The binder covers a patch of a HotDog ACOT-type domain-containing protein from a Lentisphaeria bacterium, where a short helix near the N-terminus lies beside β-strands and charged loops.

Target sequence: MEETLAFEGLSRITSHLVMTGDLGVSGNLFGGKVMAWMDEAAAIYAMWATGSEKVVTRRFSEILFDKPVRNGELLEFYCGRPKTGRTSITFDIVASVRGMVKCQAECTFVAVNPDGSKKEVDWAKSPLA

Starting nanobody (VHH): QVQLQESGGGLVQAGGSLRLSCAASGRTSSIKLMGWFRQAPGKEREFVAAINWSTGKTKYVDSVKGRFTISRDNSKNTVYLEMNSLKPEDTAVYYCGAQTRYGPDIPSPDDYNYWGQGTQVTVSS

Modelled complex:
Amino acid sequence: MEETLAFEGLSRITSHLVMTGDLGVSGNLFGGKVMAWMDEAAAIYAMWATGSEKVVTRRFSEILFDKPVRNGELLEFYCGRPKTGRTSITFDIVASVRGMVKCQAECTFVAVNPDGSKKEVDWAKSPLA
Amino acid sequence: QVQLQESGGGLVQAGGSLRLSCAASGRTSSIKLMGWFRQAPGKEREFVAAINWSTGKTKYVDSVKGRFTISRDNSKNTVYLEMNSLKPEDTAVYYCGAQTRYGPDIPSPDDYNYWGQGTQVTVSS
Repeated sequence: MEETLAFEGLSRITSHLVMTGDLGVSGNLFGGKVMAWMDEAAAIYAMWATGSEKVVTRRFSEILFDKPVRNGELLEFYCGRPKTGRTSITFDIVASVRGMVKCQAECTFVAVNPDGSKKEVDWAKSPLA
Repeated sequence: QVQLQESGGGLVQAGGSLRLSCAASGRTSSIKLMGWFRQAPGKEREFVAAINWSTGKTKYVDSVKGRFTISRDNSKNTVYLEMNSLKPEDTAVYYCGAQTRYGPDIPSPDDYNYWGQGTQVTVSS
């Protein structure tokens, strides 16, 4: 397995095998599917890091679709380099096929209580600690 | 926007040592990798060393392994290249580069978004 220096410190969160139902009109993986899968992986990472049952997407940075993803490829989603706030976490997300970056962003998620209010995160209890 | 400024170049005799510095400023939190490249007259810019900004893990071109050490000082947003046992073939302009986006692993200068102006290293016989 080839180790990418830039990916040091990131964790693989999810993977998706691209199937014919995931393709757009171009015949490549639909960009909306990539964005949905990015949000899924990022939410999983944020729930794990904050310990919160509920997180909400606050923002994603500019998303550039650098290279196409093709039918039958395994798209892997990595998260890391967290910056913690009182109720939030900001981190990087990278989508790649065998180390070739296809898409990436910085994102912020907010922990929330059941009533939707912001939830203070106890970072001392986080697996990041 | 990241700005990079190299320093520490100069003239040294073969077998000698130099330490290069590269100070980063601006949006330094976006940096994924920092690296050193060098360019001799009439040649293309070539990879020397790189460091993962978050973890400190390093990679080197084979010709400098055991002689050069890349390191960082997080408190100063600065990367260093300690060059020992210098040879005349190490003579080049040394450039500091930064990757602020994830990309393919390191030998290609095309993957670095920001560059310093370069610092001359001259190794005499």

Residues are numbered sequentially along each chain, without an antibody numbering scheme. The target's helix presents Leu5, Ala6 and Phe7, its strands Asp92, Val94 and Gln104, and its loops Glu3, Glu8, Leu10, Asp66 and Arg81. All structures and binding outcomes here are model predictions, and none comes from an assay. Each variant mutates the running best nanobody and is compared with it.

## Variant 1: positions 103 and 105

In CDR3, Gly103 to Lys accompanies Asp105 to Gly. Gly103 grazes the target's Thr4 and Val101, while Asp105 has no steady contact. The variant ranks better and becomes the running best. Gly105 forms a backbone hydrogen bond to Thr4, whereas Lys103 makes only marginal contact. Removing an acid and adding a base may suit this glutamate-rich end of the target.

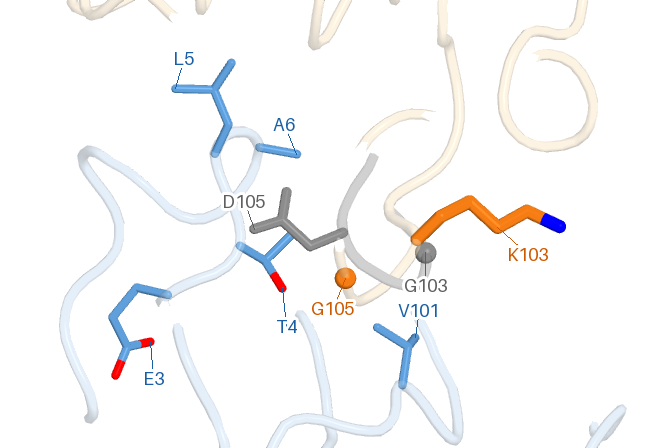
Asp105 to Gly and Gly103 to Lys near the target's Thr4 and Val101, with old side chains gray, new ones orange and target residues blue. In every panel, a dashed line is a polar contact in that particular model; the discussion ignores those that don't recur across predictions.

## Variant 2: positions 52 and 102

Asn52 to Phe alters a CDR2 residue that hydrogen-bonds to the target's backbone at Leu5 and Glu8. Tyr102 to Asp replaces a CDR3 ring that packs among the target's Ala6, Phe7, Leu10, Val94 and Gln104 and hydrogen-bonds to Asp92. The pair scores far below the running best. No reliable pose emerges, plausibly because Phe cannot make Asn's side-chain bonds and Asp would face another acid.

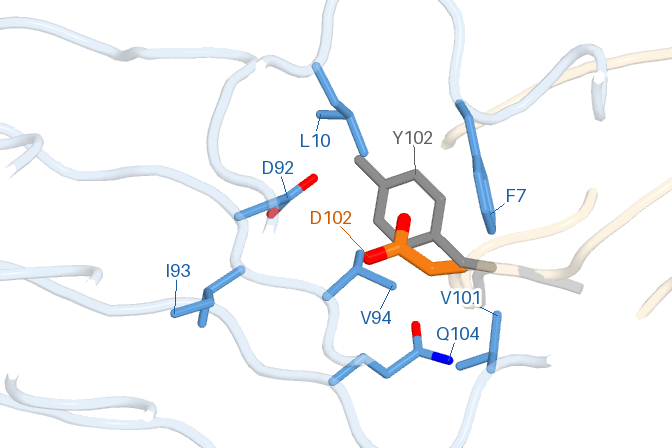
Tyr102 to Asp, laid onto the earlier pose, near the target's Phe7, Leu10, Asp92 and Val94.

## Variant 3: positions 55 and 105

Thr55 to Ile, in CDR2, changes a residue resting on the target's Glu8, and Gly105 to Ile changes the one bonded to Thr4. Together they are expected to hurt greatly. Ile55 adds contact with the target's Gly9, but Ile105 loses the backbone bond, perhaps because a branched residue cannot follow glycine's conformation.

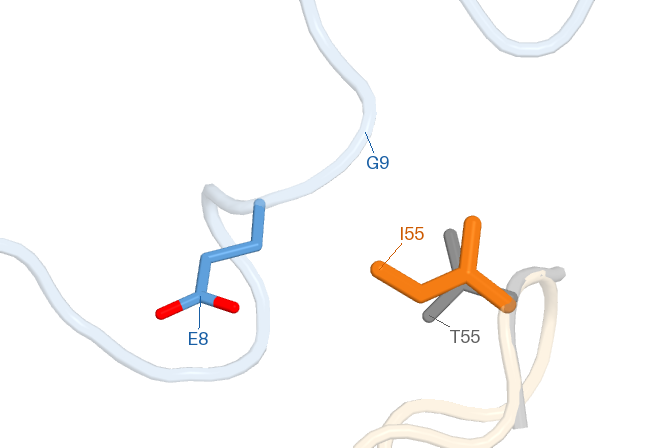
Thr55 to Ile beside the target's Glu8 and Gly9.

## Variant 4: positions 34, 104 and 106

Met34 to Ile, in CDR1, joins Pro104 to Ser and Ile106 to Thr in CDR3. Met34 has no steady contact, Pro104 leans on the target's Met100, and Ile106 brushes Glu2. The combination is predicted to boost binding and is carried forward. Ser104 keeps the Met100 contact and hydrogen-bonds to the target's backbone at Gly99 and Val101, where proline has no donor to offer. This may explain the gain, since neither Ile34 nor Thr106 steadily touches the target.

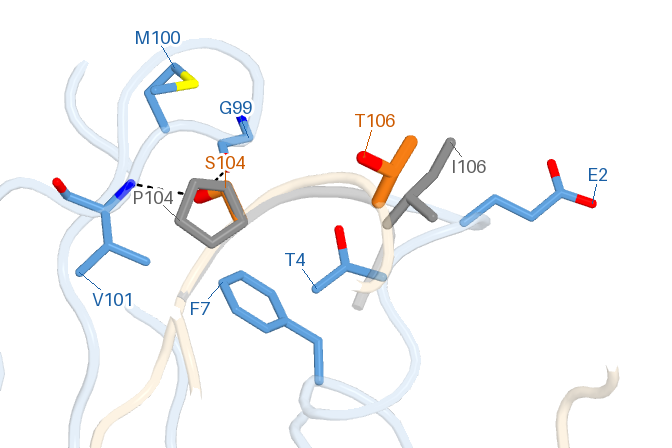
Pro104 to Ser and Ile106 to Thr with the target's Glu2, Gly99, Met100 and Val101.

## Variant 5: positions 55 and 102

Thr55 to Tyr enlarges the residue on the target's Glu8, while Tyr102 to His shrinks the ring beside Asp92. The variant ranks far worse. Tyr55 reaches the target's Gly9, and His102 keeps the Asp92 bond but loses Ala6 and Phe7. The binder's Leu33 and Asn52 also lose helix contacts, suggesting a looser hold there.

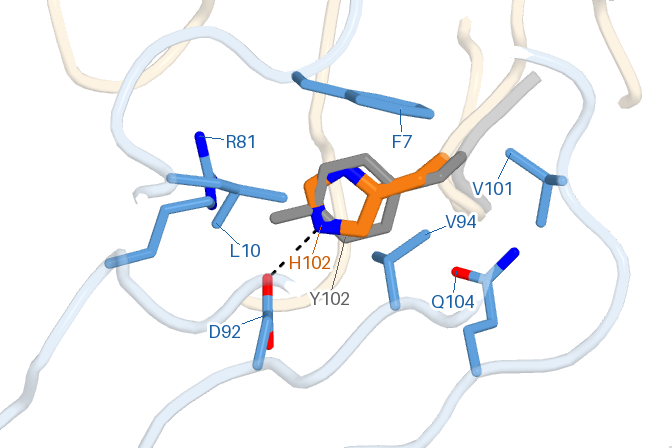
Tyr102 to His among the target's Phe7, Leu10, Asp92 and Val94.

## Variant 6: positions 32 and 54

Lys32 to Arg changes a CDR1 residue that pairs with the target's Asp92 near the like-charged Arg81. Ser54 to Gly removes a CDR2 side chain resting on Arg81. These mutations are predicted to diminish binding. Arg32 retains the salt bridge but now presses against Arg81, which Gly54 scarcely reaches. Either charge crowding or lost packing could be responsible.

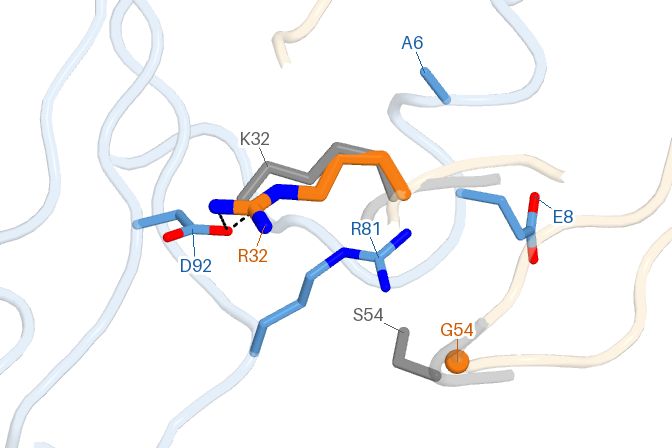
Lys32 to Arg and Ser54 to Gly near the target's Arg81 and Asp92.

## Variant 7: positions 32 and 51

Lys32 to Ala truncates the partner of the target's Asp92, and Ile51 to Tyr enlarges a CDR2 residue that skims Leu5. The prediction is strongly deleterious. The model cannot place the binder confidently; alanine cannot form the salt bridge, and tyrosine may disturb CDR2.

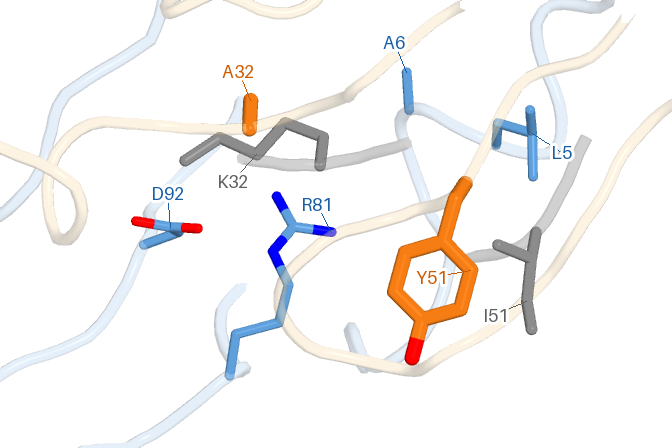
Lys32 to Ala and Ile51 to Tyr with the target's Leu5, Arg81 and Asp92.

## Variant 8: positions 31 and 102

Ile31 to Val shortens a CDR1 residue whose backbone bonds to the target's Arg81, and Tyr102 to Met replaces the ring bonded to Asp92. This variant scores below the running best. Val31 loses its bond. Met102 keeps some packing but gives up the target's Phe7, Leu10 and the Asp92 bond, so hydrophobicity alone seems insufficient here.

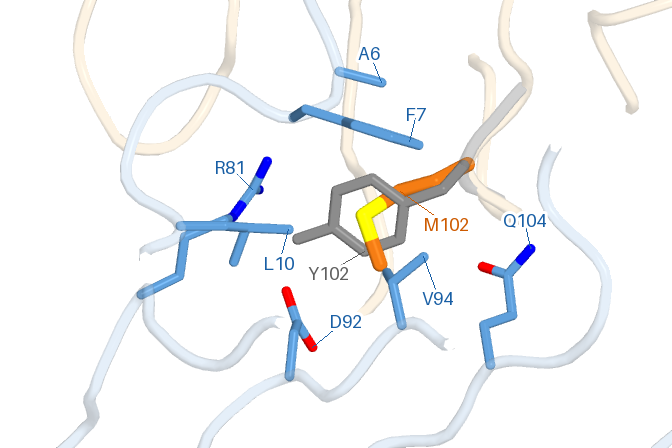
Tyr102 to Met among the target's Phe7, Leu10, Asp92 and Val94.

## Variant 9: positions 57 and 102

Lys57 to Val changes a CDR2 residue that lies on the target's Leu5 and pairs with Glu8. Tyr102 to Trp enlarges the ring between helix and strands. The pair ranks much worse. Val57 keeps the packing without the salt bridge. Trp102 preserves tyrosine's contacts and adds the target's Arg81, but the binder's Leu33, Asn52 and Ser104 lose packing. The missing charge or displacement by the larger ring may be the cause.

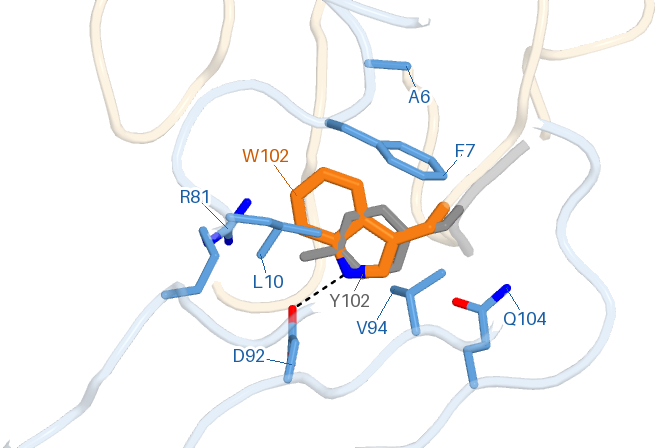
Tyr102 to Trp near the target's Phe7, Arg81, Asp92 and Val94.

## Variant 10: positions 101 and 102

Arg101 to Asn alters a CDR3 residue that pairs with the target's Asp66 and packs on Leu64 and Gln104. Tyr102 to Ala removes the adjacent ring from its pocket. Predicted binding falls sharply. No dependable pose remains, probably because a salt bridge and extensive packing are removed together.

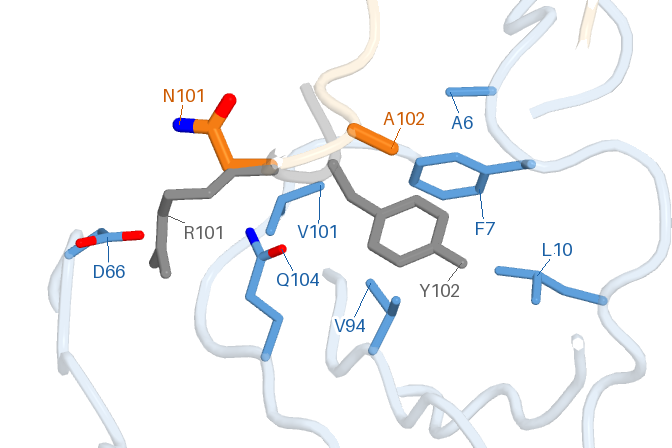
Tyr102 to Ala and Arg101 to Asn, laid onto the earlier pose, near the target's Phe7, Asp66 and Gln104.

## Variant 11: positions 102 and 103

Tyr102 to His returns with Lys103 to Asn. The tyrosine bridges helix and strands, while the lysine grazes the target's Thr4, Phe7 and Val101. The variant scores well below the running best. Asn103 remains peripheral, and His102 again loses the target's Ala6 and Phe7, hinting that histidine is too short to span the pocket.

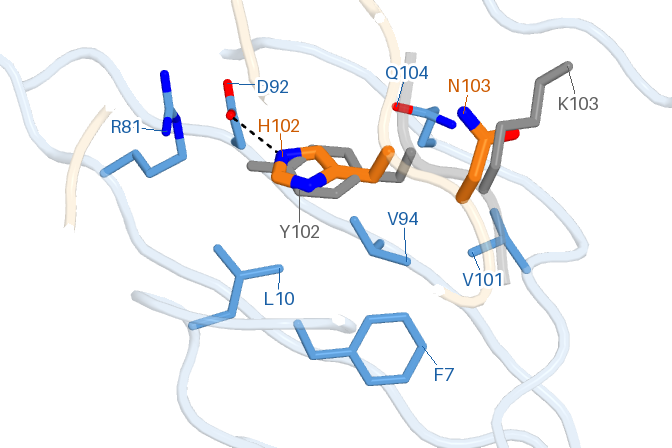
Tyr102 to His and Lys103 to Asn near the target's Phe7, Asp92 and Val101.

## Variant 12: positions 32 and 54

Lys32 to Thr and Ser54 to Arg change the residues that meet the target's Asp92 and Arg81, respectively. They are expected to hurt considerably. Thr32 has no salt bridge, and Arg54 lies against Arg81, so the positive charge appears to have moved to a less suitable neighbor.

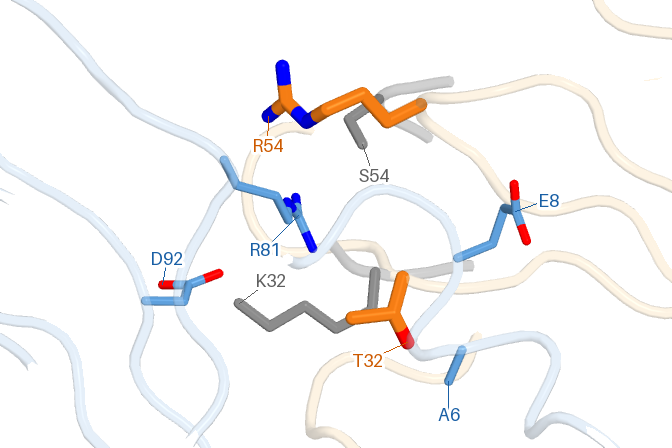
Lys32 to Thr and Ser54 to Arg with the target's Arg81 and Asp92.

## Variant 13: positions 29 and 52

Ser29 to Tyr enlarges a CDR1 residue that brushes the target's Arg81 and Lys83. Asn52 to Asp changes the amide bonded to the backbone of Leu5 and Glu8. The result ranks far worse. Tyr29 makes little contact, and Asp52 gains a salt bridge to Arg81 but loses both backbone bonds. The amide's ability to donate hydrogen bonds may matter more than the new charge pair.

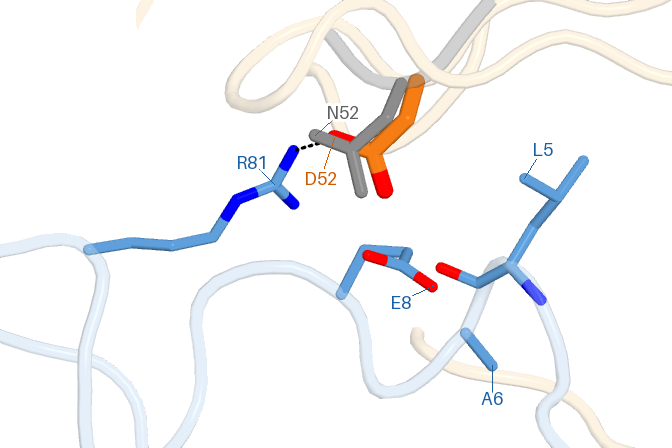
Asn52 to Asp near the target's Leu5, Glu8 and Arg81.

## Variant 14: positions 29 and 107

Ser29 to Asp changes the residue near the target's Lys83, and Pro107 to Arg changes a CDR3 residue with no steady contact. The pair is predicted to be beneficial and joins the running best. Asp29 forms a salt bridge with the target's Lys83, and Arg107 another with Glu2. Complementary charges at the rim probably help, though their shares cannot be separated.

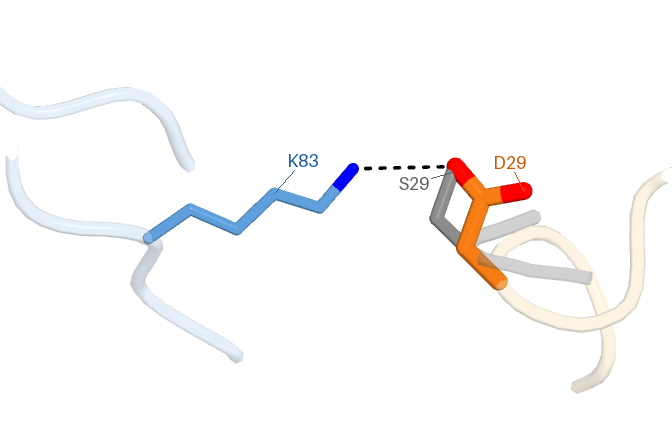
Ser29 to Asp beside the target's Lys83.

## Variant 15: positions 51 and 102

Ile51 to Leu alters the residue skimming the target's Leu5, while Tyr102 to Arg puts a charge in place of the ring beside Asp92. The variant scores far below the running best. Leu51 stays marginal. Arg102 pairs with Asp92 but approaches the target's Arg81 and loses Phe7 and Val94, apparently a poor trade for aromatic packing.

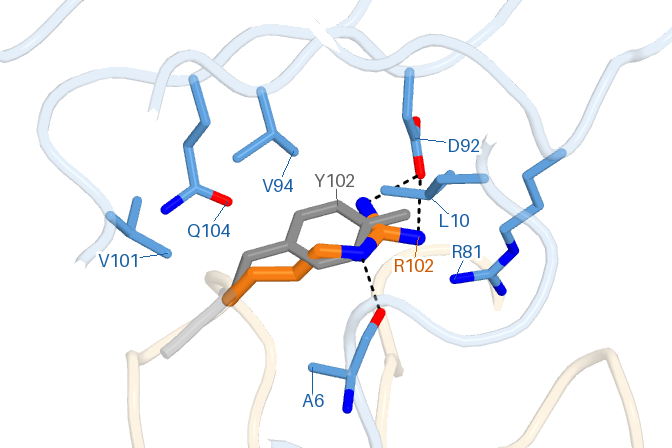
Tyr102 to Arg near the target's Arg81, Asp92 and Val94.

## Variant 16: positions 101 and 103

Arg101 to Pro replaces the partner of the target's Asp66, and Lys103 to Phe changes a residue lightly touching Thr4, Ala6 and Val101. Both together are predicted to diminish binding greatly. The pose becomes uncertain; proline cannot make the salt bridge and may bend the backbone next to the binder's Tyr102.

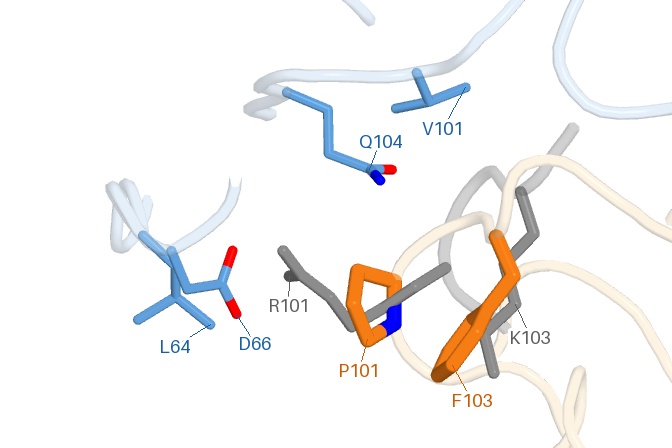
Lys103 to Phe and Arg101 to Pro with the target's Asp66, Val101 and Gln104.

## Variant 17: positions 31, 55 and 102

Ile31 to Thr, Thr55 to Ser and Tyr102 to Met change residues that contact the target's Arg81, Glu8 and Asp92, respectively. The trio ranks much worse. Ser55 still rests on Glu8, but Thr31 loses its backbone bond, and Met102 again lacks the Asp92 bond and Phe7 contact. These losses probably add up.

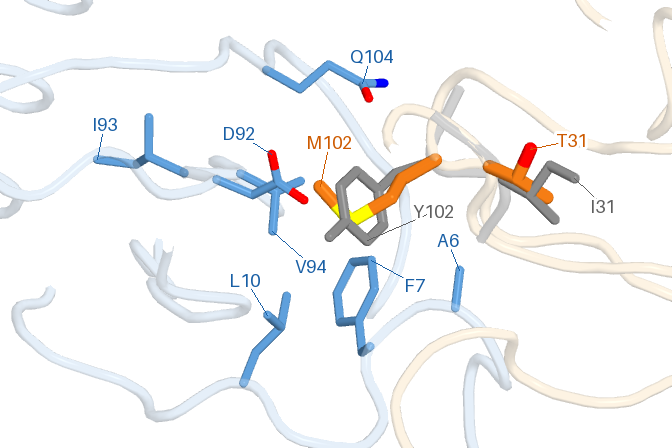
Tyr102 to Met and Ile31 to Thr with the target's Phe7, Asp92 and Val94.

## What the target favors

The best design is variant 14, which includes the mutations of variants 1 and 4. It ranks far better than the start and has a confidently modelled interface.

Final sequence: QVQLQESGGGLVQAGGSLRLSCAASGRTDSIKLIGWFRQAPGKEREFVAAINWSTGKTKYVDSVKGRFTISRDNSKNTVYLEMNSLKPEDTAVYYCGAQTRYKSGTRSPDDYNYWGQGTQVTVSS

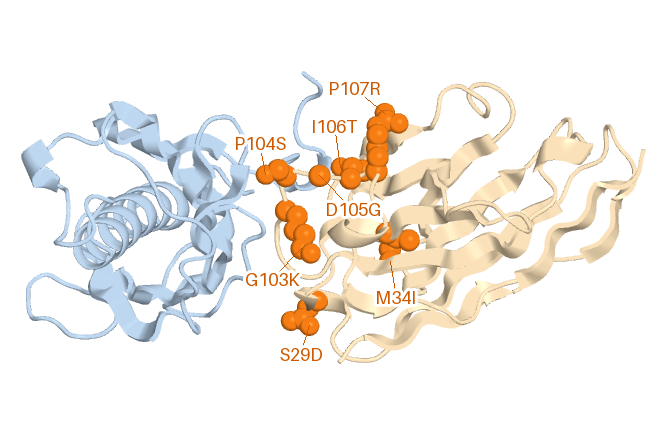
The final complex, with the target pale blue, the binder pale orange and side chains that differ from the start as orange spheres.

The predictions favor tyrosine at binder position 102, where a ring spans the target's helix and strands and a hydroxyl can bond to Asp92. Every variant replacing it ranks worse, although each carries another mutation too. Around it, they favor the binder's Lys32, Lys57 and Arg101 facing the target's Asp92, Glu3 and Glu8, and Asp66, respectively. The binder's Leu33 packs on the helix, and Ile31 and Asn52 supply hydrogen bonds.

Predicted gains come at the edges, in combinations that place a small polar residue at binder position 104, glycine at 105, an acid at 29 facing the target's Lys83, and a base at 107 facing Glu2. The predictions argue against removing the central salt bridges, crowding the target's Arg81 with more positive charge, or trading backbone hydrogen bonds for bulk.